Binder design against an HMA domain from Phytohabitans suffuscus

The binder covers a helix of the target, the neighbouring edge of its β-sheet and the adjoining loops. The target is an HMA domain-containing protein from Phytohabitans suffuscus, possibly a single domain of it, and the binder is a helical miniprotein of 86 residues.

Target sequence: MPAAFSLTVAGMTTAFTAMDVVSIVENLPGVHRAQASVPAGRVVVDADPAGIDPHTLAAVLTTAGYPSLLEQP

Starting binder: SSLFLSSEEKKEMKKLFISAIESFAEREGDSDLSSFVSSLKSSDDLVKSAREFEKFATEIMSKGGSEELEDLYSQIDDKLSIFFTA

Every structure and outcome here comes from prediction, and no affinity has been measured.

At the start, the target's Phe16 lies against binder Phe53, Tyr73 and Ile76, and its Met19 against binder Met13, Leu46, Leu80 and Phe84. Binder Arg51 forms a salt bridge with target Asp20, while the binder's N-terminal loop rests on the sheet. Each mutant is made from the current lead, initially the starting binder, and compared with it.

1. F4Y, R51F and I76F together are predicted to destabilize the complex severely. The mutant cannot be placed reliably on the target. In the lead, binder Phe4 covers target Arg33, Ala34, Gln35, Val44 and Asp46, Arg51 pairs with target Asp20, and Ile76 touches target Phe16. Phenylalanine cannot keep the salt bridge and may crowd position 76, but the effects are not separated.

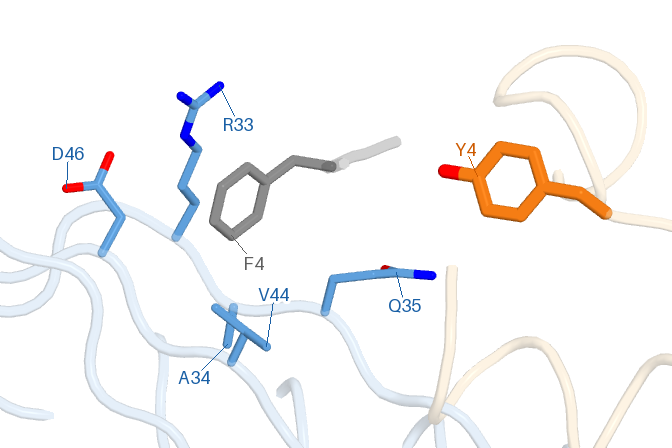
F4Y overlaid on the earlier pose near target Arg33, Gln35 and Val44, with the old side chain gray, the new one orange and target residues blue. Throughout, dashed lines are the polar contacts of just the one model drawn; the text follows the consensus of the predictions, so the two can differ.

2. With S39A and D77N, the modelled interface is essentially unchanged, and the lead stays. Binder position 39, in helix 2, makes no lasting contact in either form. Asn77, in helix 4, touches target Thr14 and hydrogen-bonds to the backbone of target Ala15 just as aspartate does, so the charge appears dispensable.

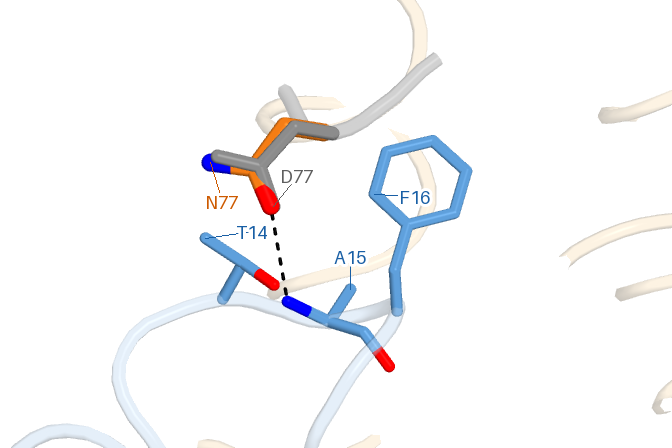
D77N beside target Thr14, Ala15 and Phe16.

3. L5Y with F53W makes the modelled interface deteriorate sharply. Binder Tyr5 keeps the leucine's contact with target Gln35 and adds a hydrogen bond to the backbone of target Ala36, while Trp53 still meets target Phe16. Nearby, the backbone hydrogen bond to Gln35 passes from binder Phe83 to Phe4. The larger rings may disturb the fit, although the contacts do not explain so large a loss.

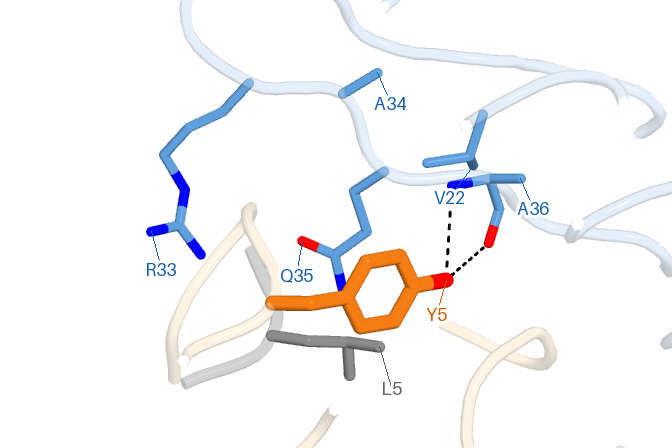
L5Y near target Ala34, Gln35 and Ala36.

4. A50M, D77N and T85S are predicted to stabilize the complex, and this mutant becomes the current lead. In binder helix 3, Ala50 hardly reaches target Phe16 and Met19, whereas the long, flexible methionine lies against both. Binder Leu46 and Leu80 lose contact with Met19, Asn77 keeps the aspartate's contacts, and Ser85 only grazes target Pro39, where threonine sat firmly. Better hydrophobic filling by Met50 is the likeliest explanation, though it is never tested alone.

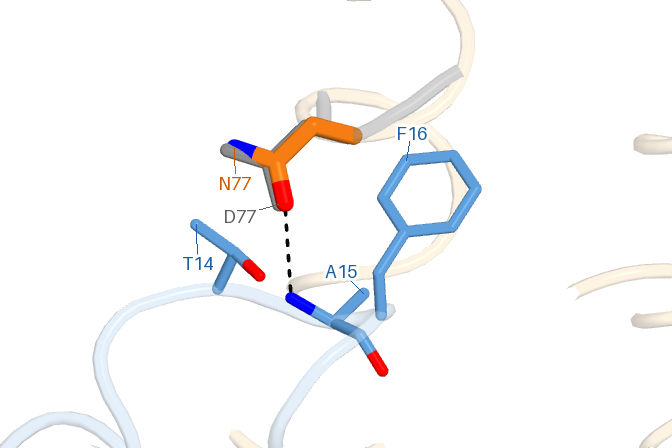
D77N with target Thr14, Ala15 and Phe16.

5. N77Y and S85Y are predicted to destabilize the complex greatly, leaving no dependable binding geometry. In the lead, binder Asn77 hydrogen-bonds to the backbone of target Ala15, and Ser85 skims target Ser37 and Pro39. A tyrosine ring probably cannot reproduce the asparagine's short-range bond, and either ring could be too bulky.

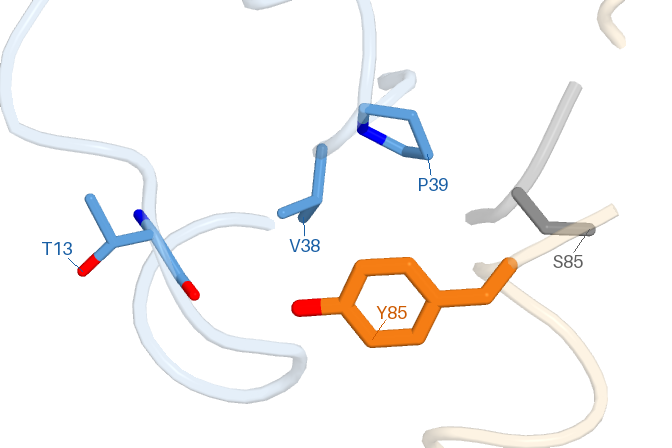
S85Y near target Thr13, Val38 and Pro39.

6. The modelled interface deteriorates with E54P and Y73F. Binder Pro54 touches target Phe16, as the glutamate does, but Phe73 nearly loses the tyrosine's contact with that ring, and binder Met50 lets go of it. Proline may distort helix 3, or the missing hydroxyl may matter. Either way, Phe16 ends up less well enclosed.

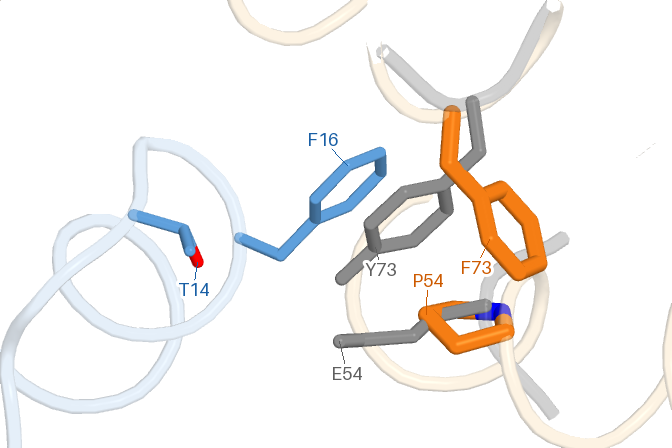
E54P and Y73F around target Thr14 and Phe16.

7. N77A, F84E and A86L bring a large predicted destabilization, and the binder's placement becomes uncertain. In the lead, binder Phe84 sits among target Ala15, Ala18, Met19 and Ala36, with a backbone hydrogen bond to target Val38. Glutamate would put a charge into this nonpolar pocket, a plausible cause. Alanine also removes the hydrogen-bonding side chain at binder position 77, while Leu86 replaces a residue only marginally in touch with target Ser37.

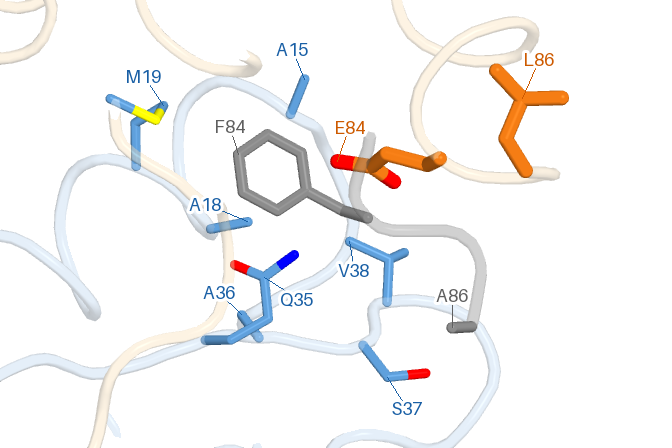
F84E and A86L overlaid on the earlier pose, near target Ala15, Met19, Ala36 and Ser37.

8. L3S and I76A are predicted to destabilize the complex. Serine gives up binder Leu3's hydrophobic contact with target Val44 and only brushes target Gln35. Binder Ala76 still touches target Phe16, now joined by Leu80, and the backbone of binder Ala86 gains a hydrogen bond to target Ser37. These gains apparently fail to offset the trimming of two nonpolar side chains.

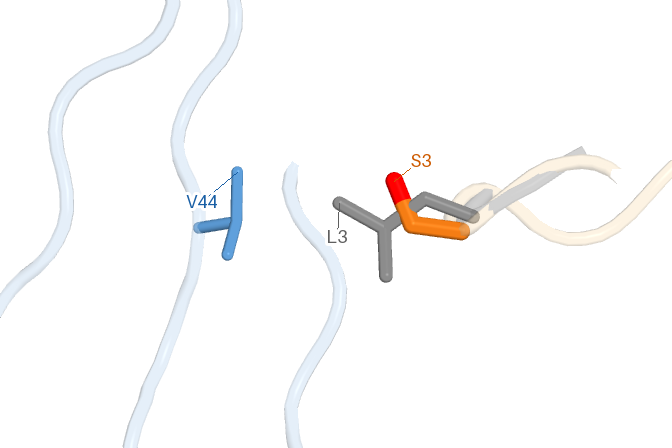
L3S beside target Val44.

9. Under M50A and I76K the modelled interface deteriorates drastically, with no trustworthy arrangement of the two chains. Alanine takes away the binder methionine that spans target Phe16 and Met19, and lysine puts a charge where isoleucine meets Phe16. Since the starting binder docks with Ala50, suspicion falls on the lysine or on the combination.

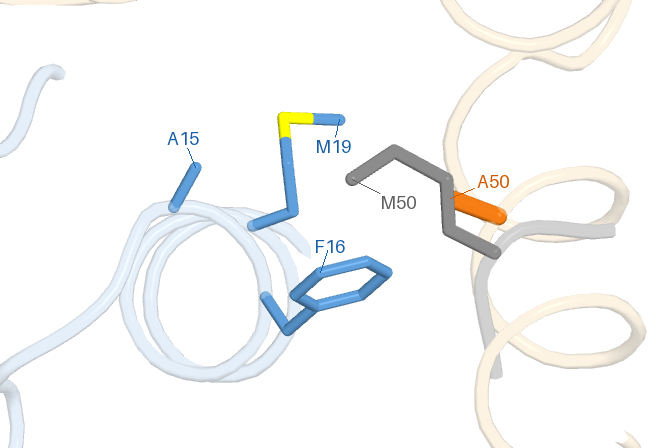
M50A overlaid on the earlier pose, with target Ala15, Phe16 and Met19.

10. L33M and A86N improve the modelled interface and are carried forward in a new lead. Binder position 33, in helix 2, has no persistent target contact before or after. At the binder's C-terminus, a glancing contact with target Ser37 becomes a backbone hydrogen bond. Alanine makes that bond too in mutant 8, so it does not require asparagine, and the source of the gain is uncertain.

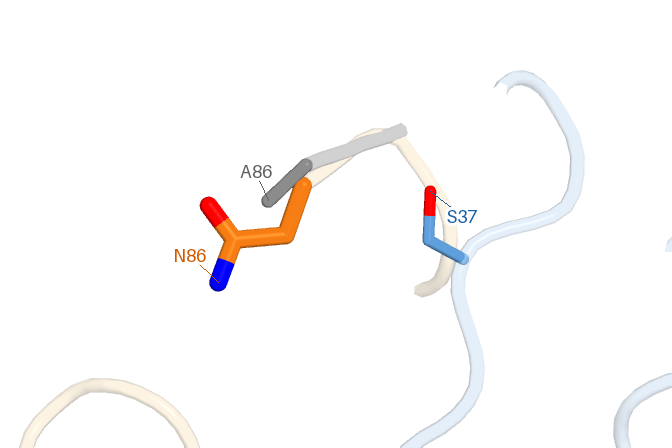
A86N next to target Ser37.

11. L5F, F53K and N77A are predicted to destabilize the complex heavily, and the model settles on no reliable placement. Binder Leu5 has only a faint contact with target Gln35 in the lead. The other substitutions look more costly: lysine replaces an aromatic partner of target Phe16 with a charged one, and alanine cannot make the asparagine's hydrogen bond to the backbone of target Ala15.

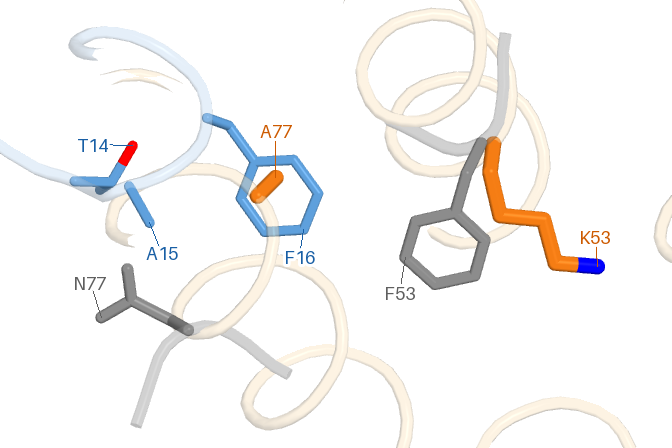
N77A and F53K overlaid on the earlier pose, around target Thr14, Ala15 and Phe16.

12. E54D with S81T is predicted to stabilize the complex, and the mutant takes over as the current lead. The shorter binder Asp54 still touches target Phe16, and Thr81, like the serine, only skims target Ala15. The backbone hydrogen bond from binder Asn86 to target Ser37 disappears. The contacts do not account for this improvement.

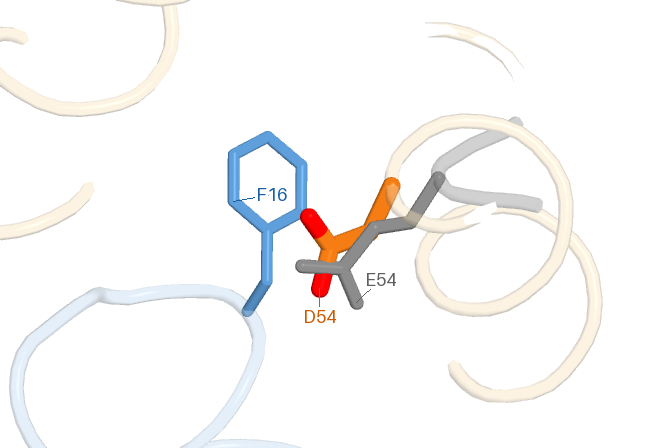
E54D beside target Phe16.

13. I76N and F84Y cause a steep deterioration of the modelled interface, and the binding geometry is left unresolved. Binder Asn76 offers a polar amide where isoleucine meets target Phe16. Tyr84 adds a hydroxyl to the ring that occupies the pocket formed by target Ala15, Ala18, Met19 and Ala36. Both bring polarity to nonpolar surfaces, and either could be responsible.

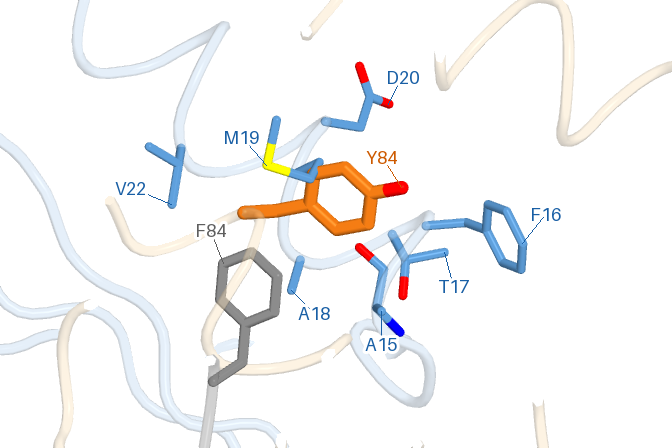
F84Y overlaid on the earlier pose, near target Ala15, Ala18, Met19 and Val22.

14. For M50L and Y73V, the predicted destabilization is large. Yet binder Leu50 still touches target Phe16 and Met19, and Val73 still reaches Phe16. Binder Val47 even gains contact with Met19, and Asn86 recovers its bond to target Ser37. The contacts do not explain the loss, though branched side chains may fit less closely than methionine and tyrosine.

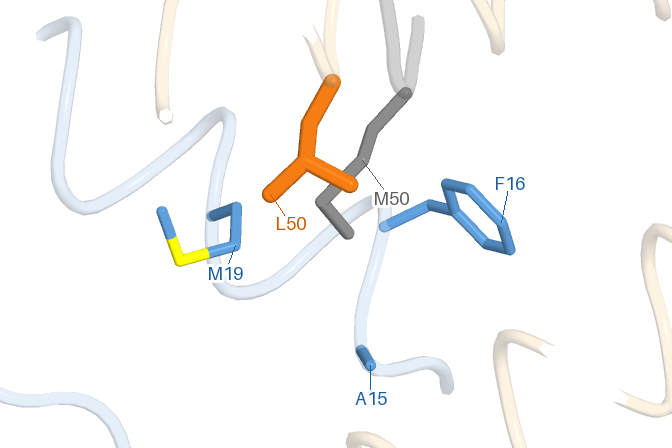
M50L with target Ala15, Phe16 and Met19.

15. The modelled interface deteriorates with D54N and Y73R. Both new binder residues keep contact with target Phe16, and the Val47 and Asn86 contacts gained in mutant 14 appear again. Arginine may be a poorer neighbour for the ring than tyrosine, or the shift toward positive charge may be unfavorable. The contacts cannot decide between these.

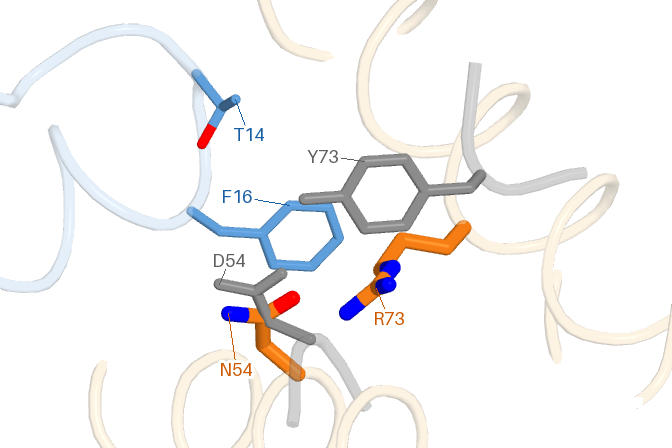
Y73R and D54N around target Thr14 and Phe16.

16. I76H and N86E are predicted to destabilize the complex strongly. The binder adopts a different pose, in which neither new residue keeps a consistent target contact. In the lead, binder Ile76 lies against target Phe16 and Asn86 just reaches target Ser37. The polar imidazole plausibly disrupts the Phe16 site, though the glutamate may contribute.

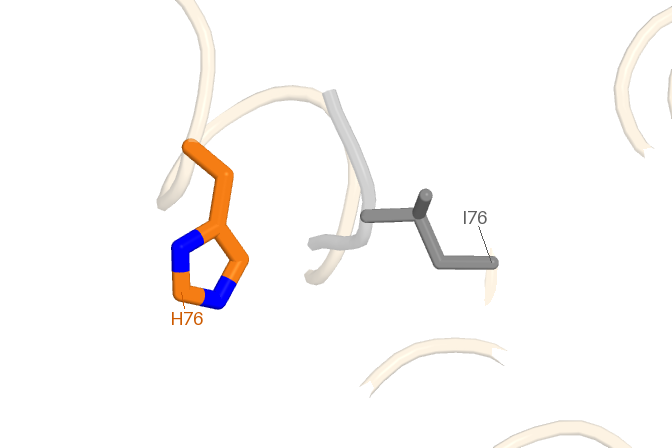
I76H, with the old binder overlaid on the new pose and no target residue near enough to draw.

17. With F4N, L5F and A20K, the modelled interface deteriorates. Binder Asn4 abandons the phenylalanine's patch on target Arg33, Ala34, Gln35 and Asp46, and its backbone hydrogen-bonds to target Glu26 instead. Binder Phe5 moves onto target Met19, while position 20 stays clear of the target. Binder Leu3 loses target Val44, and Phe83 loses its backbone bond to Gln35, suggesting that the loop slips off the sheet without its aromatic anchor.

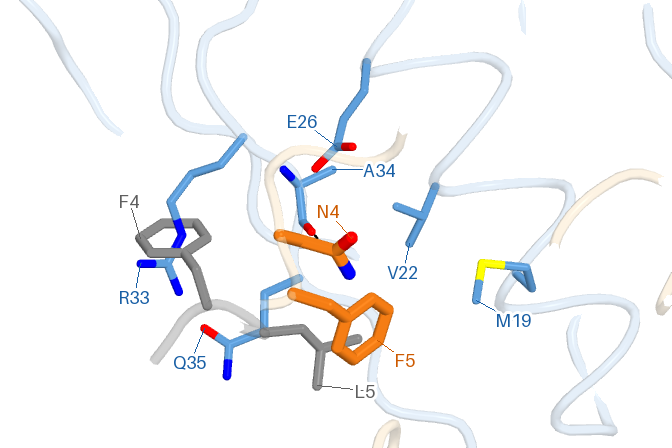
F4N and L5F, with the old binder overlaid on the new pose, near target Met19, Glu26, Arg33 and Gln35.

The best design overall is mutant 12, which carries L33M, A50M, E54D, D77N, S81T, T85S and A86N. Its interface is modelled with confidence, and its complex is predicted to be much more stable than the starting one.

Final binder: SSLFLSSEEKKEMKKLFISAIESFAEREGDSDMSSFVSSLKSSDDLVKSMREFDKFATEIMSKGGSEELEDLYSQINDKLTIFFSN

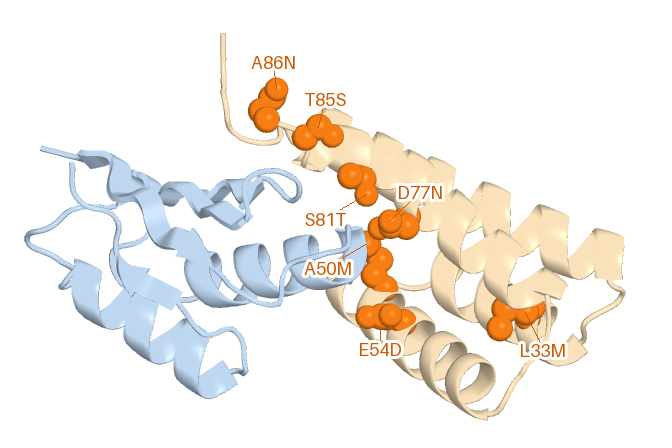
The whole final complex, with the target pale blue, the binder pale orange and side chains that differ from the start as orange spheres.

The predictions favor close, largely nonpolar packing around target Phe16 and Met19, although every mutant combines substitutions and single-position preferences remain inferences. Binder Met50 spans both residues. Phe53, Tyr73 and Ile76 surround Phe16, with Asp54 alongside, while Met13 and Leu46 meet Met19. Binder Phe84 fills the pocket beside target Ala15, Ala18 and Ala36, and Leu3 and Phe4 cover the sheet.

The favored polar contacts are a short hydrogen-bonding side chain, asparagine or aspartate, at binder position 77, the salt bridge from Arg51 to target Asp20, and backbone bonds from binder Phe83 and Phe84 to target Gln35 and Val38. The models argue against polar or charged residues at binder positions 4, 53, 76 and 84, against resizing Ile76 or Phe53, and against replacing Tyr73. Extra hydrogen bonds at the rim do not reliably accompany a better predicted complex, so the hydrophobic centre takes priority.